The starting design is a 125-residue nanobody that sits against an actinomycete MerR DNA-binding transcriptional regulator, mainly through its CDR3 loop.

Target sequence: MDQKSNDVGPAPDQGVYGIGVVADLVGTATQNLRAYERAGLVNPARTGGGTRLYSPDDVARIRRVQNLLTEGLNLAGIAQVMELQDDVRRLRAELAEHVAADEDRRAGRRESAPGDR

Starting nanobody: EVQLVESGGGLVQPGGSLRLSCAASGFDFSLQSMYWVRQAPGKGLEWVSEIRANSGTTKYPQSVRGRFTISRDNAKNTLYLQMNSLRPEDTAVYYCAKRVPYSSSPDRLRNVGVRGQGTLVTVSS

Predicted structure:
Amino acid sequence: MDQKSNDVGPAPDQGVYGIGVVADLVGTATQNLRAYERAGLVNPARTGGGTRLYSPDDVARIRRVQNLLTEGLNLAGIAQVMELQDDVRRLRAELAEHVAADEDRRAGRRESAPGDR
Amino acid sequence: EVQLVESGGGLVQPGGSLRLSCAASGFDFSLQSMYWVRQAPGKGLEWVSEIRANSGTTKYPQSVRGRFTISRDNAKNTLYLQMNSLRPEDTAVYYCAKRVPYSSSPDRLRNVGVRGQGTLVTVSS
């Protein structure tokens, strides 16, 4: 059991970065970050005073948006592409899981009849 | 300001049914893919259902498939979760949430955006 894989200290969805920090980090204007939010592409947390706090996941979303903008997509198209990329990622992970289970069965780690697929 | 307000939770016996509602405001609900997620006492967050804005496609984990149905009424800005054949292990605080369209992980919880304060469902005899 990998004990360090259970460390939730750096939560990928935890808002920690202010808008100015993120703008500098990804090399864009703060007005663009607000436009991405209006388009539903990023959803930063808010402080009690209304200040935006972006998570590591939000930064990754912004970088994906920037890459797709350079490919000529508009924000609506980017949202759909990113949803499809999520679907592909999930399906690939599910497939890998099924392949691993089948390999375990063939190696005789499960009590089952030979040839089960 | 984005607001999501869940309601409809309560105490129900095993085998019973409940319908949860989520009133949405502060964004264009009709363009937003949505989730239901839950958190059982002492446990982490668990994805329960998804409905896509574009296609209306719905998805469920095996733990609830065939028992739970997500739906939406875009005219009323409301998301629903119909829960049938409830079991004690369905006891949790249920949250509706915006689905954000990208994550670096296949874990669906990484796509969870803003969520409401939740509504408690207790399934107990």

Numbering runs sequentially along each chain, without an antibody scheme. Binder R52, K59 and R99 form salt bridges to an acidic patch made of target E83, D86 and D87, and binder S33 hydrogen-bonds to E83. Binder V100, P101 and Y102 rest on a surface that includes target L41, N43, R61 and M82. All structures and effects described here are computed predictions, unconfirmed by experiment.

## Candidate 1

After K to W at position 59, R to Y at 99 and V to Y at 100, predicted affinity is far lower than the starting design's. No reliable pose emerges. Removing two positive side chains that pair with the target's acidic patch is a plausible cause.

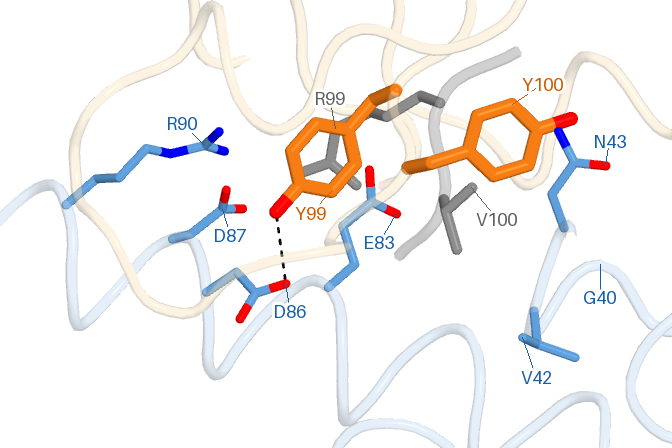
Substitutions to Y at 99 and 100 near target N43, E83 and D86, with old side chains gray, new ones orange and target residues blue. Throughout, dashed lines are the polar contacts of just the one model drawn; the discussion ignores those that don't recur across predictions.

## Candidate 2

When Q to N at position 32 and N to Y at 111 are introduced, predicted binding improves, and this becomes the working design. N32 hydrogen-bonds to the backbone of target R38, where Q32 had no steady partner, while position 111 loses its bond to target D86. The pose shifts, bringing binder D28 onto target R38 and binder L31 onto target A39 at the cost of some CDR3 packing. The CDR1 foothold probably explains the gain, though neither substitution is tested alone.

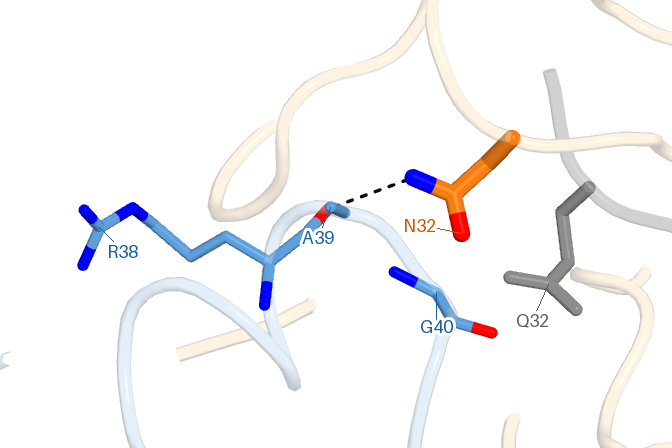
Q to N at 32, beside target R38, A39 and G40.

## Candidate 3

For D to N at position 28, N to G at 32 and Y to H at 102, we'd expect much weaker binding than the working design's. The pose is uncertain. Glycine cannot keep the side-chain bond to target R38, and histidine may fit poorly where Y102 now lies, against target D86, R89 and R90.

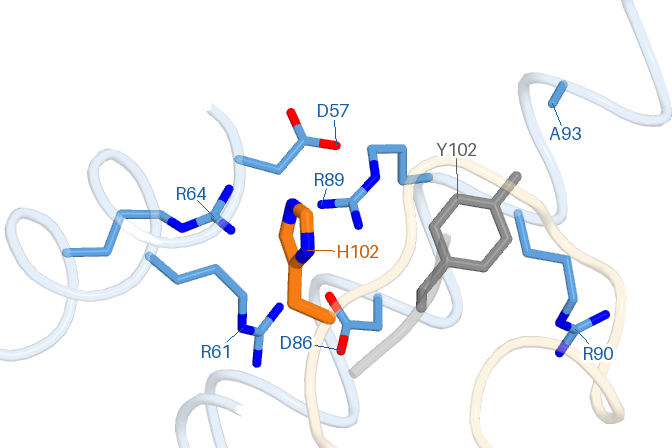
Y to H at 102, overlaid on the earlier pose near target D86, R89 and R90.

## Candidate 4

The binder with S to G at position 30, N to I at 54 and S to P at 103 is predicted to bind more avidly, and all three pass into the working design. I54 keeps the packing on target Q80 and adds A76, a nonpolar partner suited to isoleucine. G30, like the serine, has no steady contact, and P103 only grazes target D57. Binder D28 also gains a salt bridge to target R38. Both the packing and the bridge may contribute.

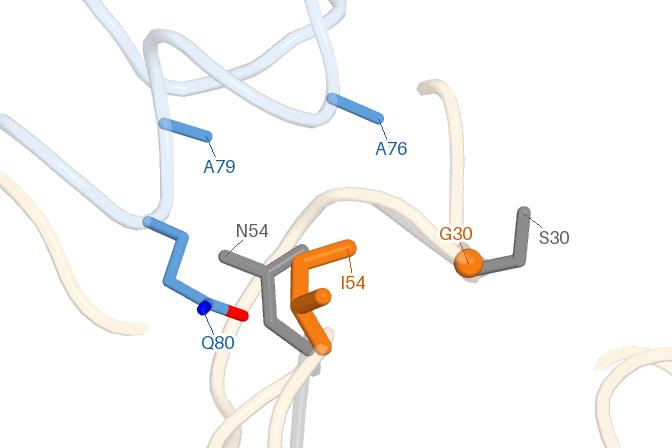
N to I at 54 and S to G at 30, with target A76, A79 and Q80.

## Candidate 5

After I to N at position 54 and V to P at 100, computed affinity is far lower, with no dependable pose. The reversion probably gives up target A76, while proline may distort the loop where V100 meets target N43.

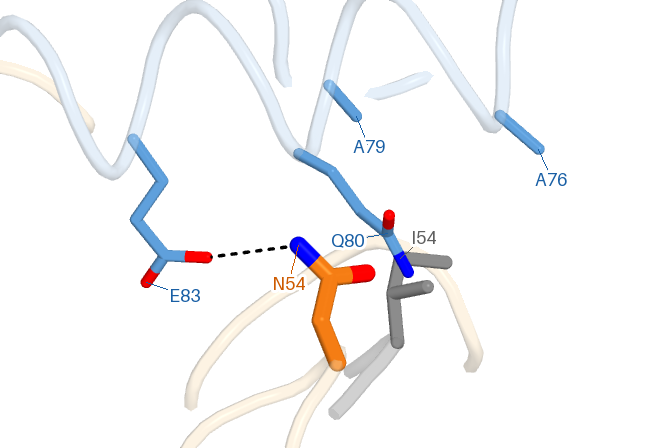
I to N at 54, near target A76 and Q80.

## Candidate 6

When R to Y at position 99, V to Y at 100 and S to P at 105 enter the working design, modelled binding is greatly weakened. The binder cannot be placed confidently. Tyrosine cannot replace R99's salt bridge to target E83, and may be too large beside target N43.

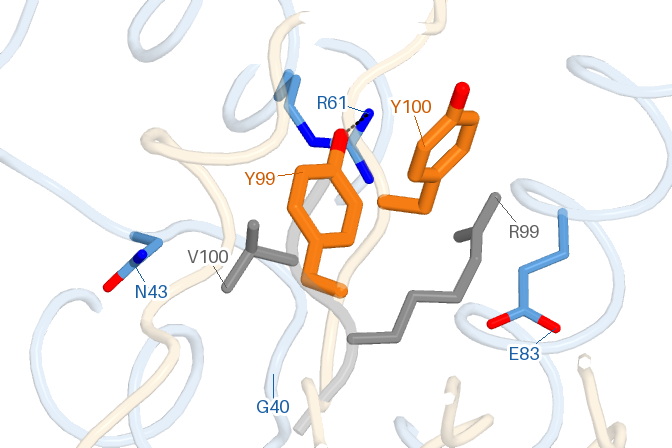
Substitutions to Y at 99 and 100, near target N43, R61 and E83.

## Candidate 7

For V to T at position 100 and P to V at 101, we'd expect far weaker binding. No convincing pose remains, although sizes hardly change. V100's nonpolar contact with target N43 may matter, as may P101's rigid ring against target V42, N43 and R61.

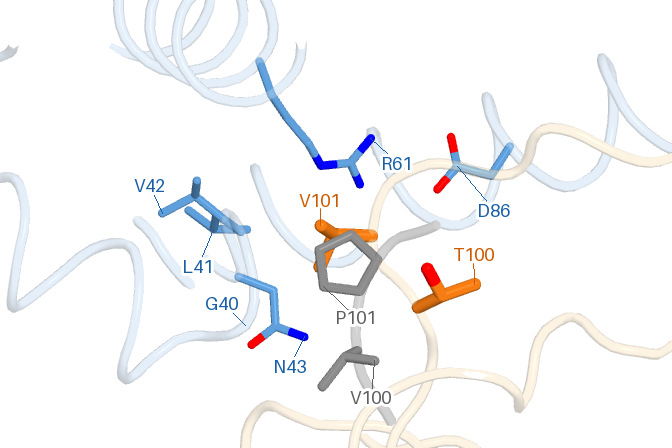
V to T at 100 and P to V at 101, near target V42, N43 and R61.

## Candidate 8

With R to Q at position 52 and V to Y at 100, the binder is expected to bind much less avidly. Its placement is unresolved. Neutral glutamine forfeits the salt bridge to target D87, so the bulky tyrosine is again only one possible cause.

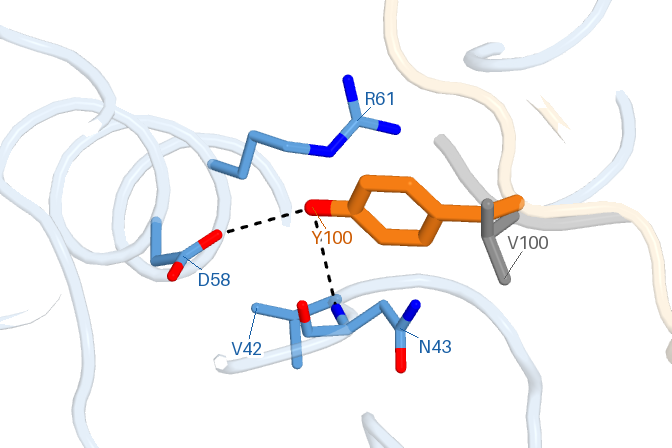
V to Y at 100, near target V42, N43 and R61.

## Candidate 9

After N to Y at position 32, S to Y at 33 and V to N at 100, predicted affinity falls sharply. There is no trustworthy pose, but the rings plausibly crowd sites where small side chains hydrogen-bond to target R38 and E83.

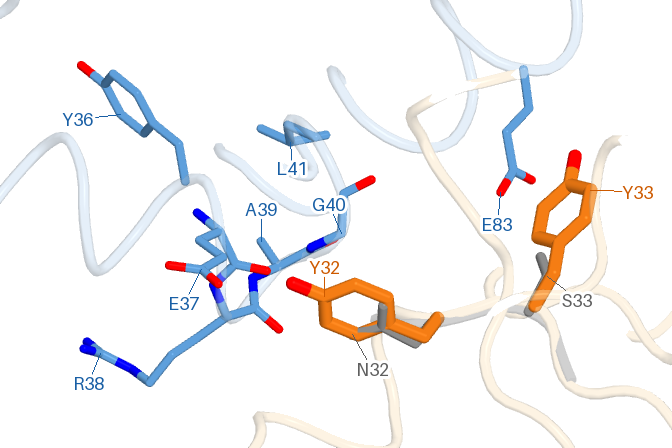
Substitutions to Y at 32 and 33, overlaid on the earlier pose near target R38 and E83.

## Candidate 10

Introducing R to G at position 99, P to A at 101 and S to M at 105 severely weakens computed binding and leaves the pose in doubt. The salt bridge to target E83 cannot survive, and glycine and alanine probably loosen CDR3.

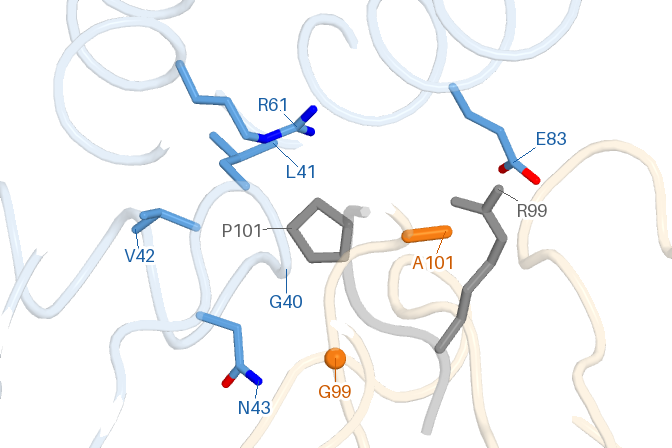
R to G at 99 and P to A at 101, near target N43, R61 and E83.

## Candidate 11

For N to Q at position 32, I to D at 54 and P to I at 101, expected binding is far below the working design's. No pose is reliable. Aspartate would put charge against nonpolar target A76, while the other substitutions may disturb contacts with target R38 and V42.

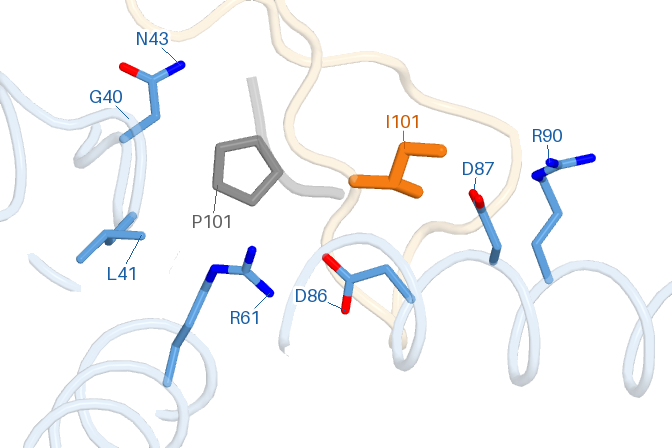
P to I at 101, near target L41, N43 and R61.

## Candidate 12

The binder with D to E at position 28, N to Q at 32 and S to T at 55 is predicted to bind far less avidly. E28 keeps the backbone bond to target R38 but loses the salt bridge. Q32 bonds to the backbone of target A39 instead of R38, and T55 loses a faint contact with target Q80. Side-chain length seems to matter here even when chemistry is conserved.

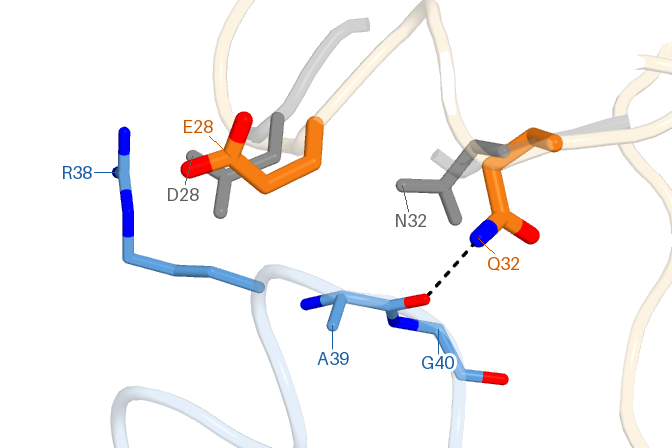
D to E at 28 and N to Q at 32, beside target R38 and A39.

## Candidate 13

After D to N at position 28 and L to Y at 31, modelled affinity is much lower. Neutral N28 retains only the backbone bond to target R38. Y31 keeps target A76 and gains a backbone hydrogen bond with Q80, but leaves A39. The pose shifts, pulling binder V100 off target N43 and bringing like charges together, which probably adds to the loss.

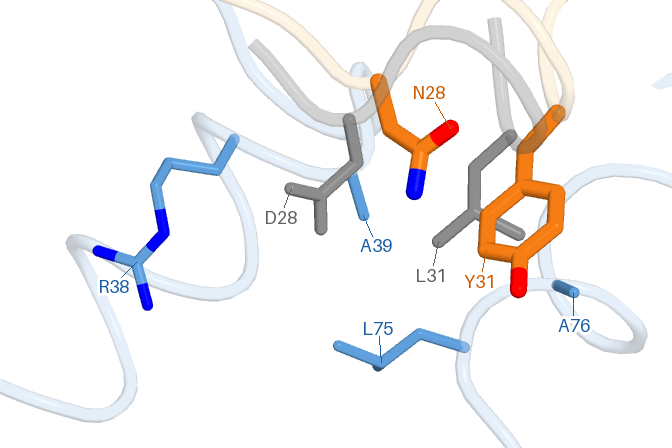
D to N at 28 and L to Y at 31, near target R38, A39 and A76.

## Candidate 14

When L to F at position 31, S to D at 33 and I to N at 54 are introduced, predicted binding is greatly weakened, without a credible pose. Aspartate may repel target E83, and both hydrophobic contacts with target A76 may suffer.

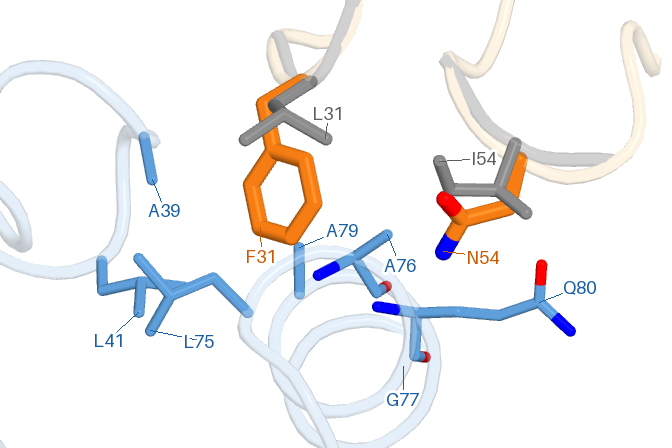
L to F at 31 and I to N at 54, overlaid on the earlier pose near target A39, A76 and Q80.

## Candidate 15

For N to F at position 32, S to Y at 33 and S to D at 105, we'd expect much weaker binding. The pose is again undetermined. As in candidate 9, aromatic rings seem poor replacements for the compact partners of target R38 and E83.

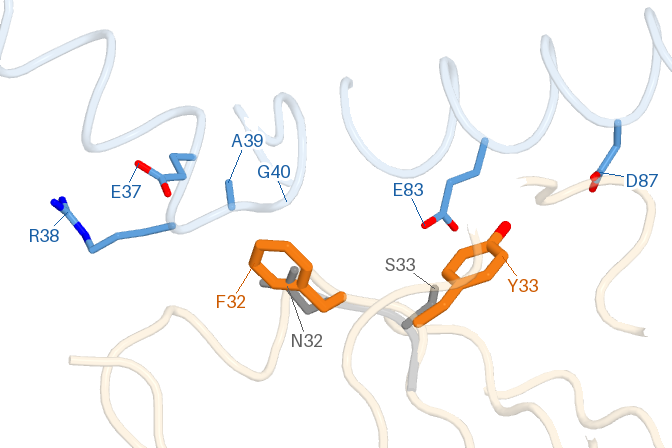
N to F at 32 and S to Y at 33, overlaid on the earlier pose near target R38 and E83.

## Candidate 16

With V to I at position 100, P to F at 101 and P to R at 106, the binder is expected to bind far less avidly. No clear pose emerges. Added bulk may crowd the target loop around N43, and arginine could repel target R90, which P106 only brushes.

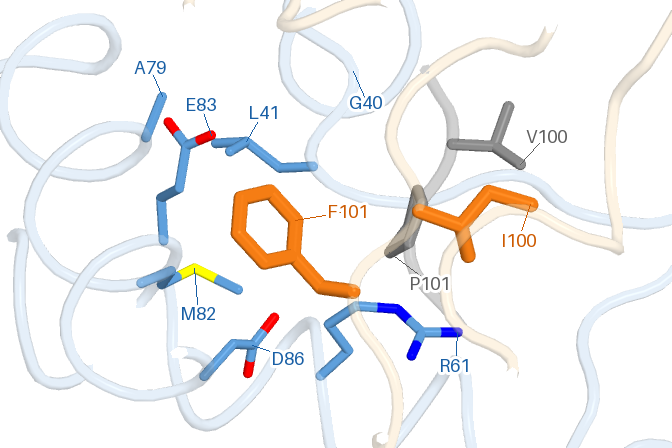
V to I at 100 and P to F at 101, near target L41, R61 and M82.

## Candidate 17

After S to G at position 33, I to T at 54 and S to K at 105, predicted affinity is far lower. G33 loses the hydrogen bond to target E83, T54 leaves target A76 and only skims Q80, and K105 finds no steady partner. Binder D28 also loses its salt bridge. New hydrogen bonds from binder A53 and K98 to target E83 and N43 apparently do not compensate.

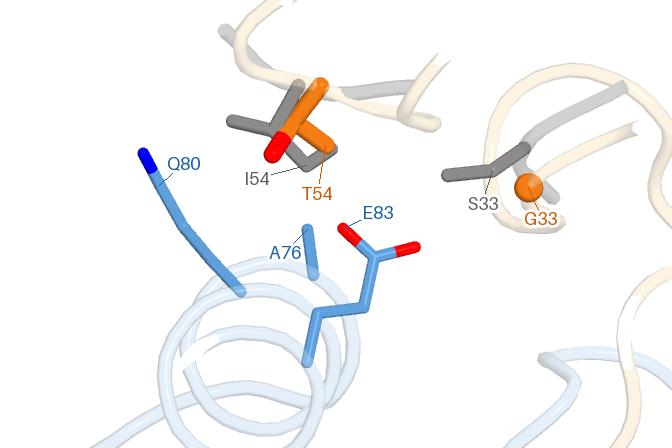
S to G at 33 and I to T at 54, near target A76, Q80 and E83.

## The resulting design

Candidate 4 is the best overall, carrying G30, N32, I54, P103 and Y111. It is predicted to bind far better than the start, with moderate confidence in its interface.

Final sequence: EVQLVESGGGLVQPGGSLRLSCAASGFDFGLNSMYWVRQAPGKGLEWVSEIRAISGTTKYPQSVRGRFTISRDNAKNTLYLQMNSLRPEDTAVYYCAKRVPYPSSPDRLRYVGVRGQGTLVTVSS

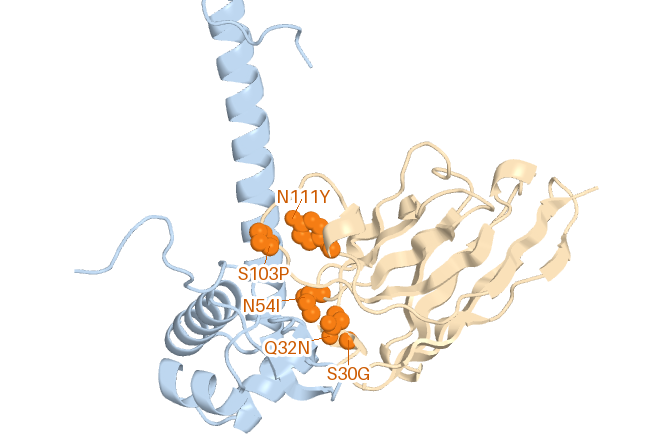
The final complex, with the target pale blue, the binder pale orange and side chains that differ from the start as orange spheres.

The predictions favor short polar side chains at binder positions 28 and 32, with D28 pairing with target R38 and N32 bonding to its backbone. They favor aliphatic L31 and I54 over target A39, A76 and Q80, and compact V100 and P101 against target V42, N43 and R61. At the target's acidic helix, they favor small, hydrogen-bonding S33 and positive R99 facing E83, with positive R52 facing D87.

Because substitutions always come in groups, individual preferences remain inferences. The pattern argues against aromatics at binder positions 31 to 33, polar replacements for I54, longer side chains at 28 and 32, removing the charges at 28, 52 or 99, and altering V100 or P101, even conservatively.